The binder covered a largely helical surface of the anti-sigma F factor antagonist from Bacillus subtilis, where leucine, isoleucine and methionine side chains lay among small glycines and serines, bordered by lysines and an arginine. It was an 82-residue minibinder that met this surface mainly through two helices.

Target sequence: SLGIDMNVKESVLCIRLTGELDHHTAETLKQKVTQSLEKDDIRHIVLNLEDLSFMDSSGLGVILGRYKQIKQIGGEMVVCAISPAVKRLFDMSGLFKIIRFEQSEQQALLTLGVAS

Starting binder: MTILEKAAEGLLFLAEQYNPDGEAKAEEKDGYLYFEFEYIDSEGEEQIVRAVIDEDANVVEEKHAPGNYFAIILHAMLADVR

A model of the two together, with the target as the first chain:
């Protein structure tokens, strides 16, 4: 299962995921983020994975697709607070070469110019 | 956009983000997308990723070094465009 908490702060869509991001749950995340980008004045995305216990290649796909979406409107995506298990997946895929990573949500927001 | 157009756009975009000094190209022909990405990796080695992709975003042919990182990214992106 996947819990998705979304909040907008100073045009940054802050997403906090809990549980598992896999082929069963990836489409739900994809739809929710795409809807928010269409409805709200969003410039950047912070994706907080602190409470994410599992991720597979379908999860990578959803993240990459949303990264493309935000970059196409001139924004940035920052992923933060990844677990050792998720970090291993990102290392193996080379995702660190493409997407910015920070230790915490607070650091991610600071790099985007948002006061916390 | 068609699935193949989305795949081409996505893969070319990700190749540029992955290694902007590399050379990526994508060509649609007879219902297939022919993708090629050549770059120099962080160890100084020449890498090439080739893939032939059908209209359902399935990889029907591919060539790259075992464990190539961009190939993993390629498959993940194709899953998203489906």
């Amino acid at each position: 299962s996947l819990g998705i908490d979304m909040n907008v702060k100073e045009s940054v869509l802050c997403i906090r995921l809990t549980g598992e991001l896999d082929h069963h749950t990836a489409e739900t995340l994809k739809q929710k983020v795409t809807q928010s980008l269409e409805k709200d004045d969003i410039r950047h995305i912070v994706l907080n994975l602190e409470d994410l216990s599992f991720m597979d290649s379908s999860g990578l796909g959803v993240i990459l697709g949303r990264y493309k979406q935000i970059k196409q409107i001139g924004g940035e995506m920052v992923v933060c607070a990844i677990s050792p298990a998720v970090k291993r997946l990102f290392d193996m895929s080379g995702l660190f070469k493409i997407i910015r990573f920070e230790q915490s949500e607070q650091q991610a927001l600071l790099t985007l110019g948002v006061a916390s | 956009m068609t699935i193949l157009e989305k795949a081409a756009e996505g893969l070319l975009f990700l190749a540029e983000q992955y290694n902007p000094d590399g050379e990526a190209k994508a060509e649609e022909k007879d219902g297939y997308l022919y993708f090629e990405f050549e770059y120099i990796d962080s160890e100084g080695e020449e890498q090439i990723v080739r893939a032939v992709i059908d209209e359902d975003a399935n990889v029907v042919e591919e060539k790259h070094a075992p464990g190539n990182y961009f190939a993993i990214i390629l498959h993940a992106m194709l899953a998203d465009v489906r």

All structures and outcomes were computed, with each mutant judged from a model of the complex rather than by measurement. Each was built from and compared with the incumbent, the best design up to that point. Target residues are labelled as such; all others belong to the binder.

## Mutant 1

In p.Gln17Trp + p.Asp80Tyr, both helices received an aromatic residue. Gln17, in the first, had hydrogen-bonded to target Tyr67 and lain against target Ile98. Asp80, in the second, had formed salt bridges with target Lys30 and Arg66. The mutant ranked far lower than the starting design and could not be placed reliably on the target. Lost charge pairing or added bulk may have been responsible.

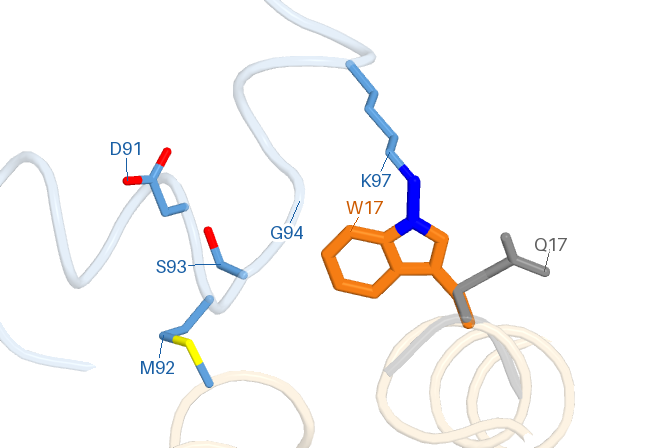
The p.Gln17Trp site, with the old binder overlaid on the new pose, showing the old side chain in gray, the new in orange and target Asp91, Met92, Ser93, Gly94 and Lys97 in blue. Throughout, dashed lines are the polar contacts of just the one model drawn; the text counts only contacts that most of the models share.

## Mutant 2

The pair p.Glu9Asp + p.Ser42Asp shortened a first-helix acid paired with target Lys68 and replaced a loop serine that grazed target Lys97. Predicted affinity increased, and this mutant became the incumbent. Asp9 kept its salt bridge while Asp42 formed a new one with target Lys97, a plausible source of the gain, although the mutations were not tested separately.

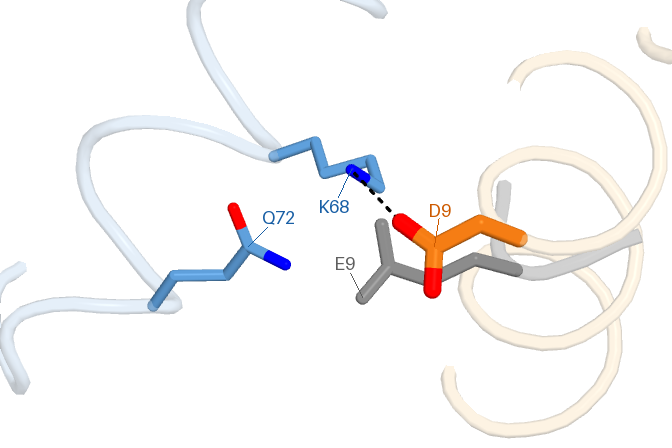
The p.Glu9Asp site with target Lys68 and Gln72.

## Mutant 3

With p.Gln17Asp + p.Ile72Arg + p.Asp80Ser, the binder gave up the glutamine bonded to target Tyr67, a second-helix isoleucine resting on target Ser93, and the acid bridging target Lys30 and Arg66. The combination was predicted to destabilize the complex severely. No dependable binding arrangement emerged, so the damage could not be traced to one position.

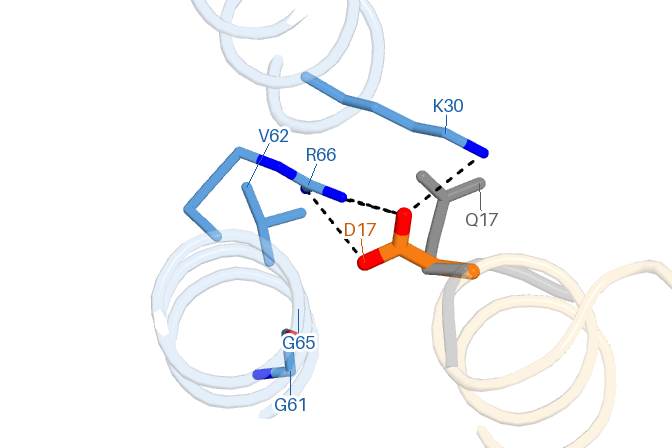
The p.Gln17Asp site, old binder overlaid on the new pose, with target Lys30, Gly61, Val62, Gly65 and Arg66.

## Mutant 4

Tyr18, in the first helix, lay against target Lys97 and Ile98, and Ile72 against target Ser93, before p.Tyr18Trp + p.Ile72Asn. The ranking hardly moved, and the incumbent stayed. Trp18 contacted target Gly94 and Lys97, and Asn72 hydrogen-bonded to the backbone of target Met92. These gains may have been offset by packing lost at Gln17 and Tyr69.

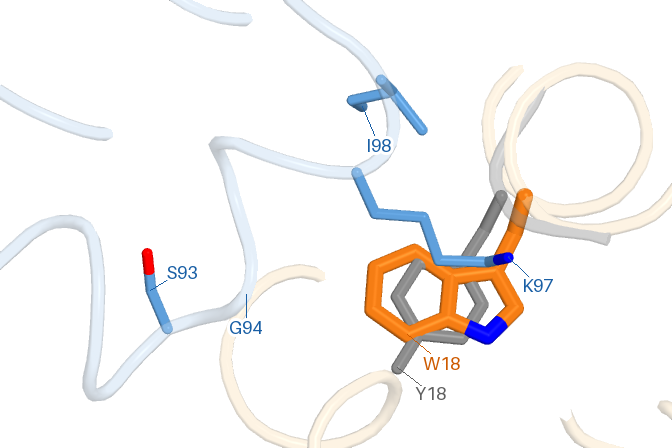
The p.Tyr18Trp site with target Ser93, Gly94, Lys97 and Ile98.

## Mutant 5

The single mutation p.Met77Thr shortened a second-helix residue that only brushed target Gly61, Leu64, Gly65 and Lys68. Predicted affinity was essentially unchanged, and methionine was retained. Thr77 also made only glancing contact, suggesting that this position contributed little in this background.

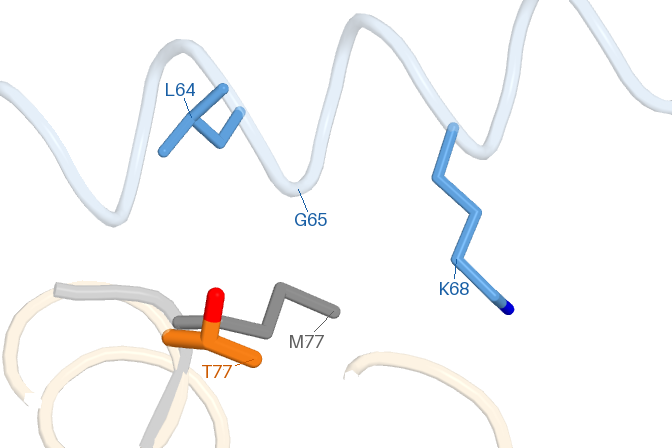
The p.Met77Thr site with target Leu64, Gly65 and Lys68.

## Mutant 6

In p.Asp9Trp + p.Tyr18Phe + p.Asp80Met, hydrophobic residues replaced the acid paired with target Lys68 and the acid paired with target Lys30 and Arg66, while the ring beside target Lys97 and Ile98 lost its hydroxyl. This mutant ranked far worse. Its position on the target was uncertain, but removing two acids from a basic surface was a likely cause.

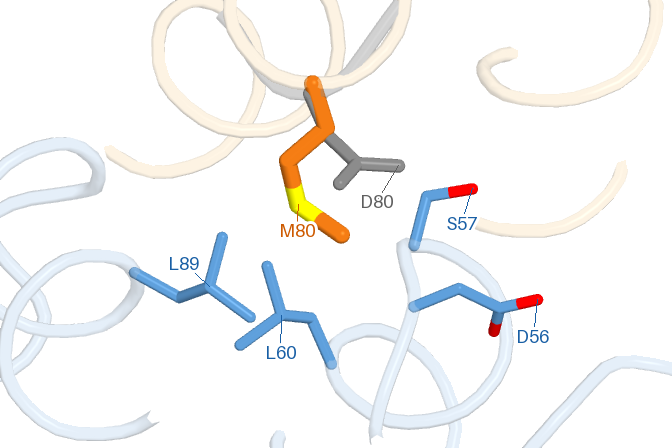
The p.Asp80Met site, old binder overlaid on the new pose, with target Asp56, Ser57, Leu60 and Leu89.

## Mutant 7

The set p.Gln17Lys + p.Tyr18Phe + p.Ala79Leu altered the hydrogen-bond partner of target Tyr67, the ring on target Lys97 and Ile98, and a second-helix alanine without consistent target contact. It ranked higher, and all three mutations were carried forward. Leu79 reached target Ser57, Phe18 preserved the ring contacts, and Met77 settled against target Leu64 and Gly65. Lys17 lay along target Tyr67 and Ile98, though near the like charge of target Lys71. Broader packing probably outweighed that repulsion.

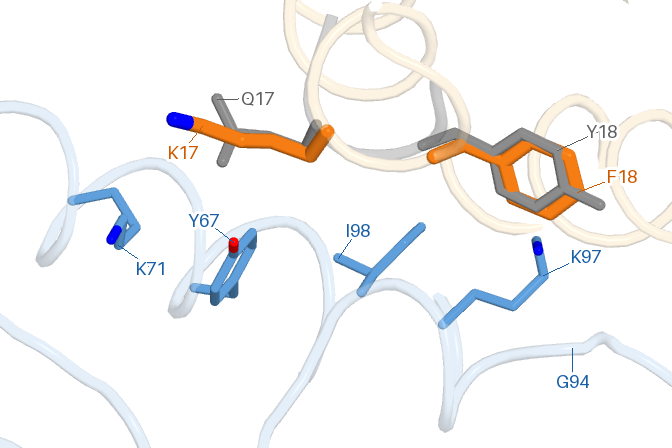
The p.Gln17Lys + p.Tyr18Phe sites with target Tyr67, Lys71, Lys97 and Ile98.

## Mutant 8

Before p.Phe18Trp + p.Tyr69Asn + p.Asp80Glu, Phe18 touched target Lys97 and Ile98, Tyr69 in the second helix covered target Met92 to Gly94, and Asp80 engaged target Lys30, Gly61 and Arg66. The mutant ranked about level with the incumbent and was not adopted. Glu80 formed salt bridges with both basic residues, Asn69 bonded to the backbone of target Met92, and Trp18 shifted toward target Ser93 and Gly94, while Met77 lost packing. Conserving the charge at position 80 may explain the tolerance.

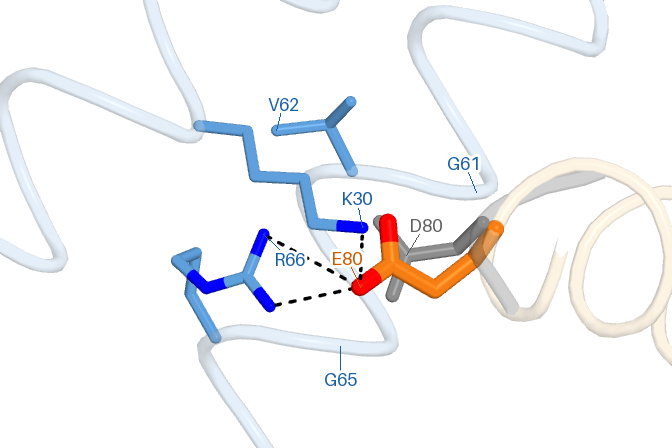
The p.Asp80Glu site with target Lys30, Gly61, Gly65 and Arg66.

## Mutant 9

The combination p.Tyr69Gln + p.Ile73Val + p.Asp80Tyr changed the same tyrosine and aspartate, along with a second-helix isoleucine touching target Ile98. Predicted affinity decreased. Gln69 hydrogen-bonded to target Lys97 and the backbone of target Asp91, and Val73 met target Ser93 and Ile98. Tyr80, however, lost target Lys30 and held target Arg66 by a hydrogen bond in place of a salt bridge. This, with reduced packing by Met77, may have outweighed the new bonds.

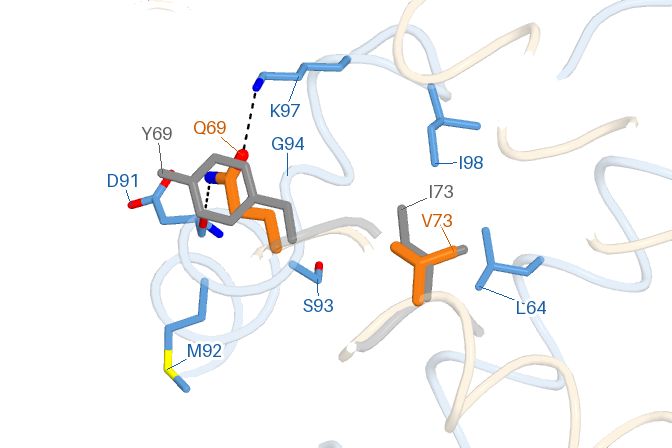
The p.Tyr69Gln + p.Ile73Val sites with target Asp91, Met92, Ser93, Lys97 and Ile98.

## Mutant 10

Ile72 rested on target Ser93, and p.Ile72Leu moved the branch point of its side chain. No appreciable effect on affinity was predicted, so isoleucine remained. Leu72 touched target Met92 and Ser93, while Tyr69 drew away from target Gly94. Either aliphatic shape appeared to fit.

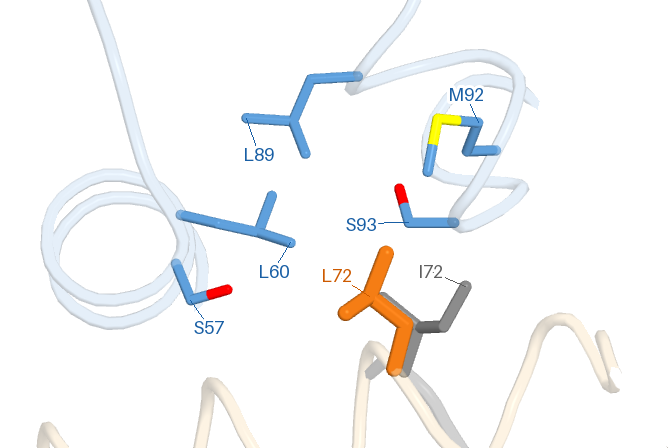
The p.Ile72Leu site with target Leu60, Leu89, Met92 and Ser93.

## Mutant 11

Two starting residues returned in p.Phe18Tyr + p.Asp42Ser, replacing the ring on target Lys97 and Ile98 and the loop acid paired with that lysine. The mutant ranked lower. Tyr18 kept the same partners, whereas Ser42 scarcely reached target Lys97, making the lost salt bridge the likelier explanation. A new hydrogen bond from Asp9 to target Gln72 evidently did not compensate.

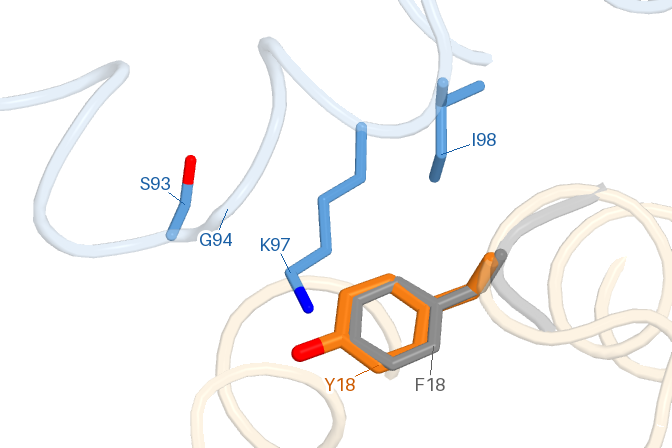
The p.Phe18Tyr site with target Ser93, Gly94, Lys97 and Ile98.

## Mutant 12

The mutation p.Tyr69Pro removed the aromatic ring lying across target Met92, Ser93 and Gly94. It was predicted to stabilize the complex and joined the incumbent. Pro69 touched only target Ser93, so the contacts did not explain the gain. Proline restricts the backbone and can suit the beginning of a helix, which may have helped here.

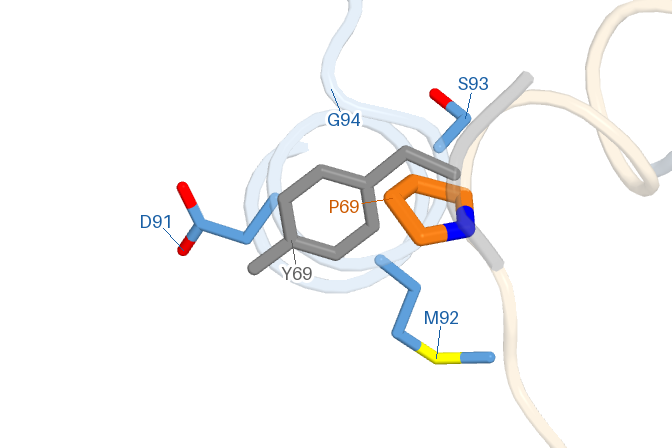
The p.Tyr69Pro site with target Asp91, Met92, Ser93 and Gly94.

## Mutant 13

In p.Ile73Leu, an isomer replaced a residue that now lay against target Ser93. The ranking was much the same, and the incumbent was kept. Leu73 added contact with target Leu64, but Met77 lost target Gly65 and Leu79 lost target Ser58, suggesting that packing was merely redistributed.

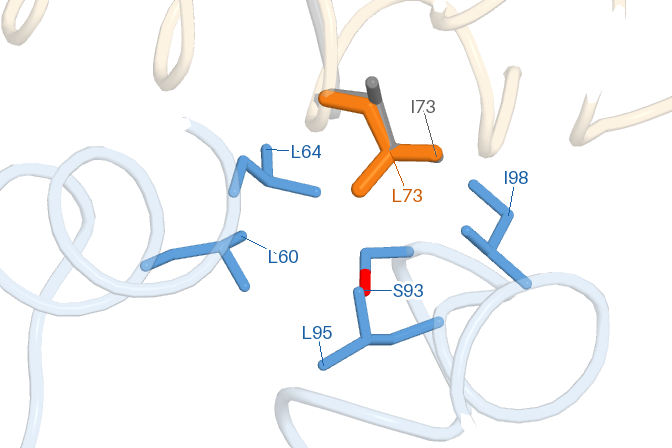
The p.Ile73Leu site with target Leu60, Leu64, Ser93 and Ile98.

## Mutant 14

The pair p.Ala76Tyr + p.Asp80Gln enlarged a second-helix alanine facing target Leu60 and neutralized the partner of target Lys30 and Arg66. It was expected to reduce affinity sharply, and the model gave no trustworthy placement. Crowding at position 76, lost charge at position 80, or both could have been the cause.

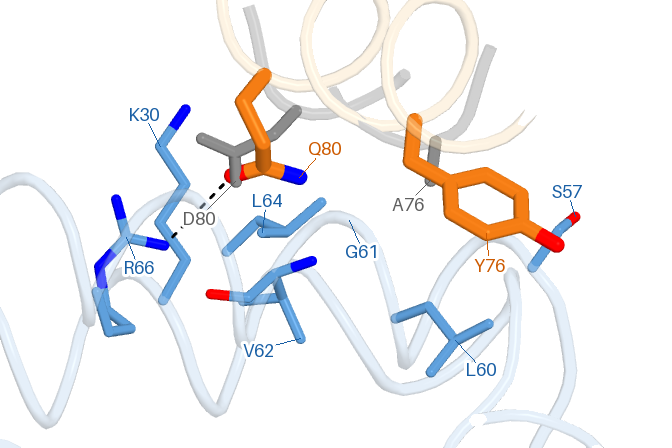
The p.Ala76Tyr + p.Asp80Gln sites with target Lys30, Leu60, Gly61 and Arg66.

## Mutant 15

Gly10, in the first helix, made only marginal contact with target Lys68 before p.Gly10Asp. Predicted affinity stayed about the same, and the mutation was not retained. Asp10 formed a salt bridge with that lysine, perhaps a redundant one, since Asp9 already supplied a counter-charge.

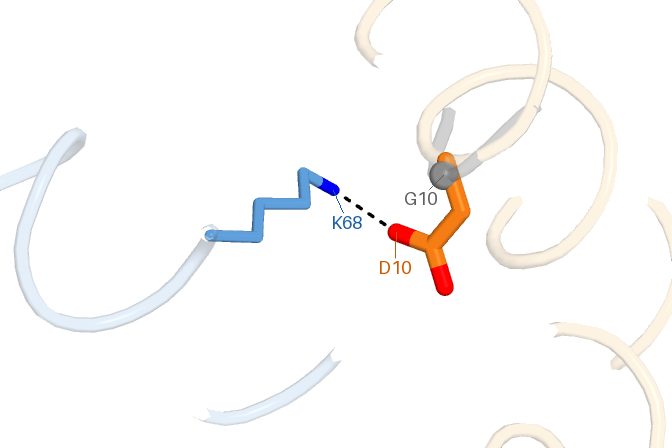
The p.Gly10Asp site with target Lys68.

## Mutant 16

The set p.Asp9Glu + p.Gly10Asp + p.Phe18Tyr varied the acid and glycine beside target Lys68, together with the ring on target Lys97 and Ile98. It ranked alongside the incumbent without displacing it. Both acids paired with target Lys68, and Tyr18 additionally touched target Gly94. The second acid again seemed to add little, and Lys6 now lay close to the like charge of target Lys68.

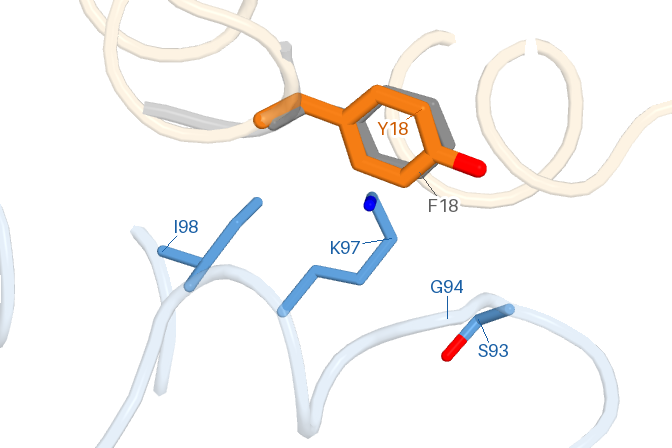
The p.Phe18Tyr site in the triple mutant, with target Ser93, Gly94, Lys97 and Ile98.

## Mutant 17

On its own, p.Phe18Tyr added a hydroxyl to the ring contacting target Lys97 and Ile98. The predicted stability of the complex barely changed, and phenylalanine stayed. Tyr18 held both contacts and added target Gly94. This neutrality suggested that the decline in mutant 11 came from losing Asp42, and the gain in mutant 7 from position 17 or 79, although the backgrounds differed.

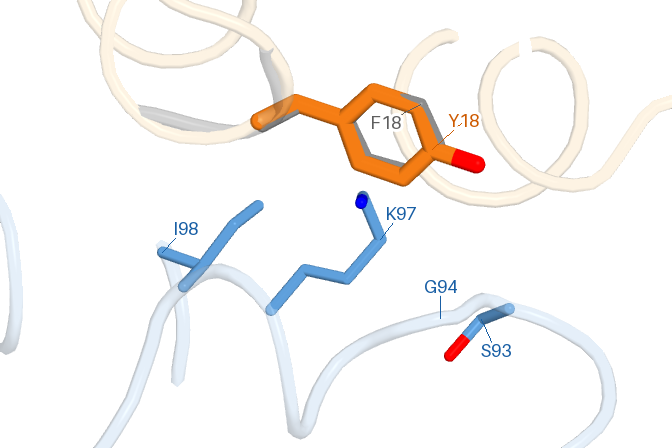
The lone p.Phe18Tyr mutation with target Ser93, Gly94, Lys97 and Ile98.

## Mutant 18

Both residues replaced in p.Pro69Tyr + p.Ile73Val had rested on target Ser93. The mutant ranked worse. Tyr69 again spread over target Met92 to Gly94 and Val73 reached target Ile98, while Lys17 lost that residue and Leu79 lost target Ser58. The decline was consistent with undoing the benefit of proline, though valine may have contributed.

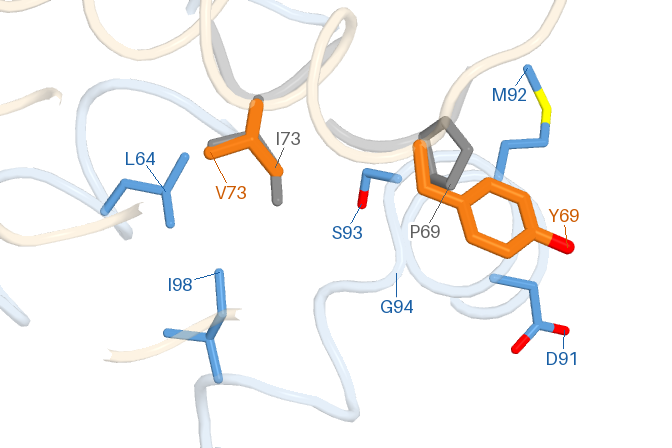
The p.Pro69Tyr + p.Ile73Val sites with target Met92, Ser93, Gly94 and Ile98.

## Mutant 19

In p.Asp9Trp + p.Leu79Thr, the salt-bridge partner of target Lys68 became aromatic, and the leucine on target Ser57 and Ser58 became smaller and polar. Predicted affinity decreased. Neither new side chain made more than slight contact, so lost charge pairing and lost packing were both plausible causes.

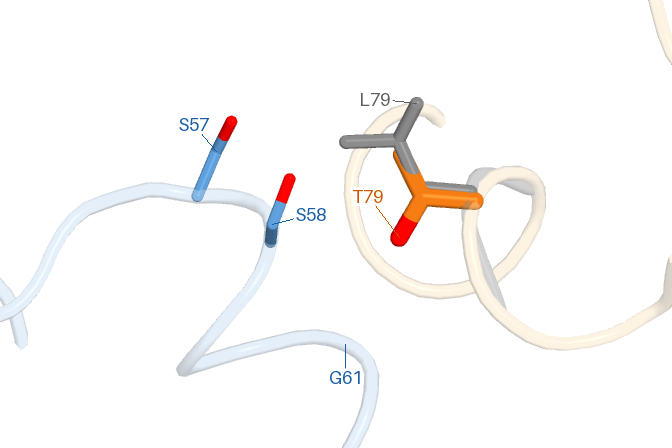
The p.Leu79Thr site with target Ser57, Ser58 and Gly61.

## The resulting design and the preferences of the target

Mutant 12 was the best design overall and ranked far higher than the start. It carried p.Glu9Asp + p.Gln17Lys + p.Tyr18Phe + p.Ser42Asp + p.Tyr69Pro + p.Ala79Leu, and its interface was predicted with confidence.

Final binder: MTILEKAADGLLFLAEKFNPDGEAKAEEKDGYLYFEFEYIDDEGEEQIVRAVIDEDANVVEEKHAPGNPFAIILHAMLLDVR

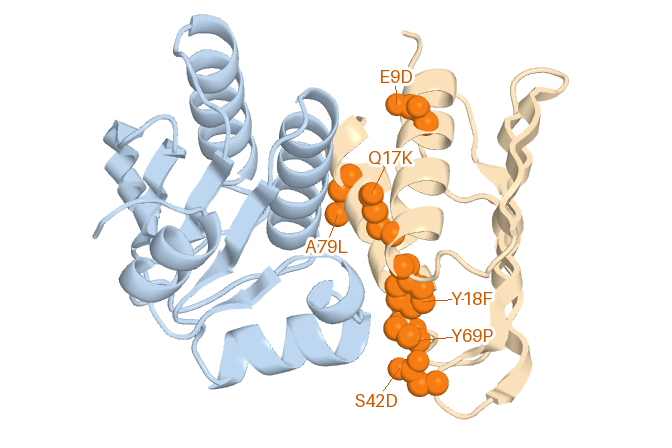
The whole final complex, with the target in pale blue, the binder in pale orange and side chains that differ from the start as orange spheres.

The predictions favored acids facing the target's basic residues: position 80 against target Lys30 and Arg66, position 42 against target Lys97, and position 9 against target Lys68. Aspartate served at all three, and glutamate was tolerated at 9 and 80 in combined mutants.

Between these charges, the favored design relied on nonpolar packing. Phe13 and Leu14, which were never varied, covered target Leu64, Tyr67, Lys68 and Lys71, while Lys17 and an aromatic residue at 18 met target Ile98. On the second helix, the predictions preferred proline to tyrosine at 69 and accepted isoleucine or leucine at 72 and 73. Ala76 sat against target Leu60 and Leu79 against target Ser57 and Ser58, while position 77 accepted methionine or threonine.

The predictions argued most consistently against removing the acid at 80: every such mutant ranked lower, though each also carried other mutations. With the same caveat, they disfavored tryptophan at 9, valine at 73 and tyrosine at 76, and they offered no reward for a second acid beside target Lys68.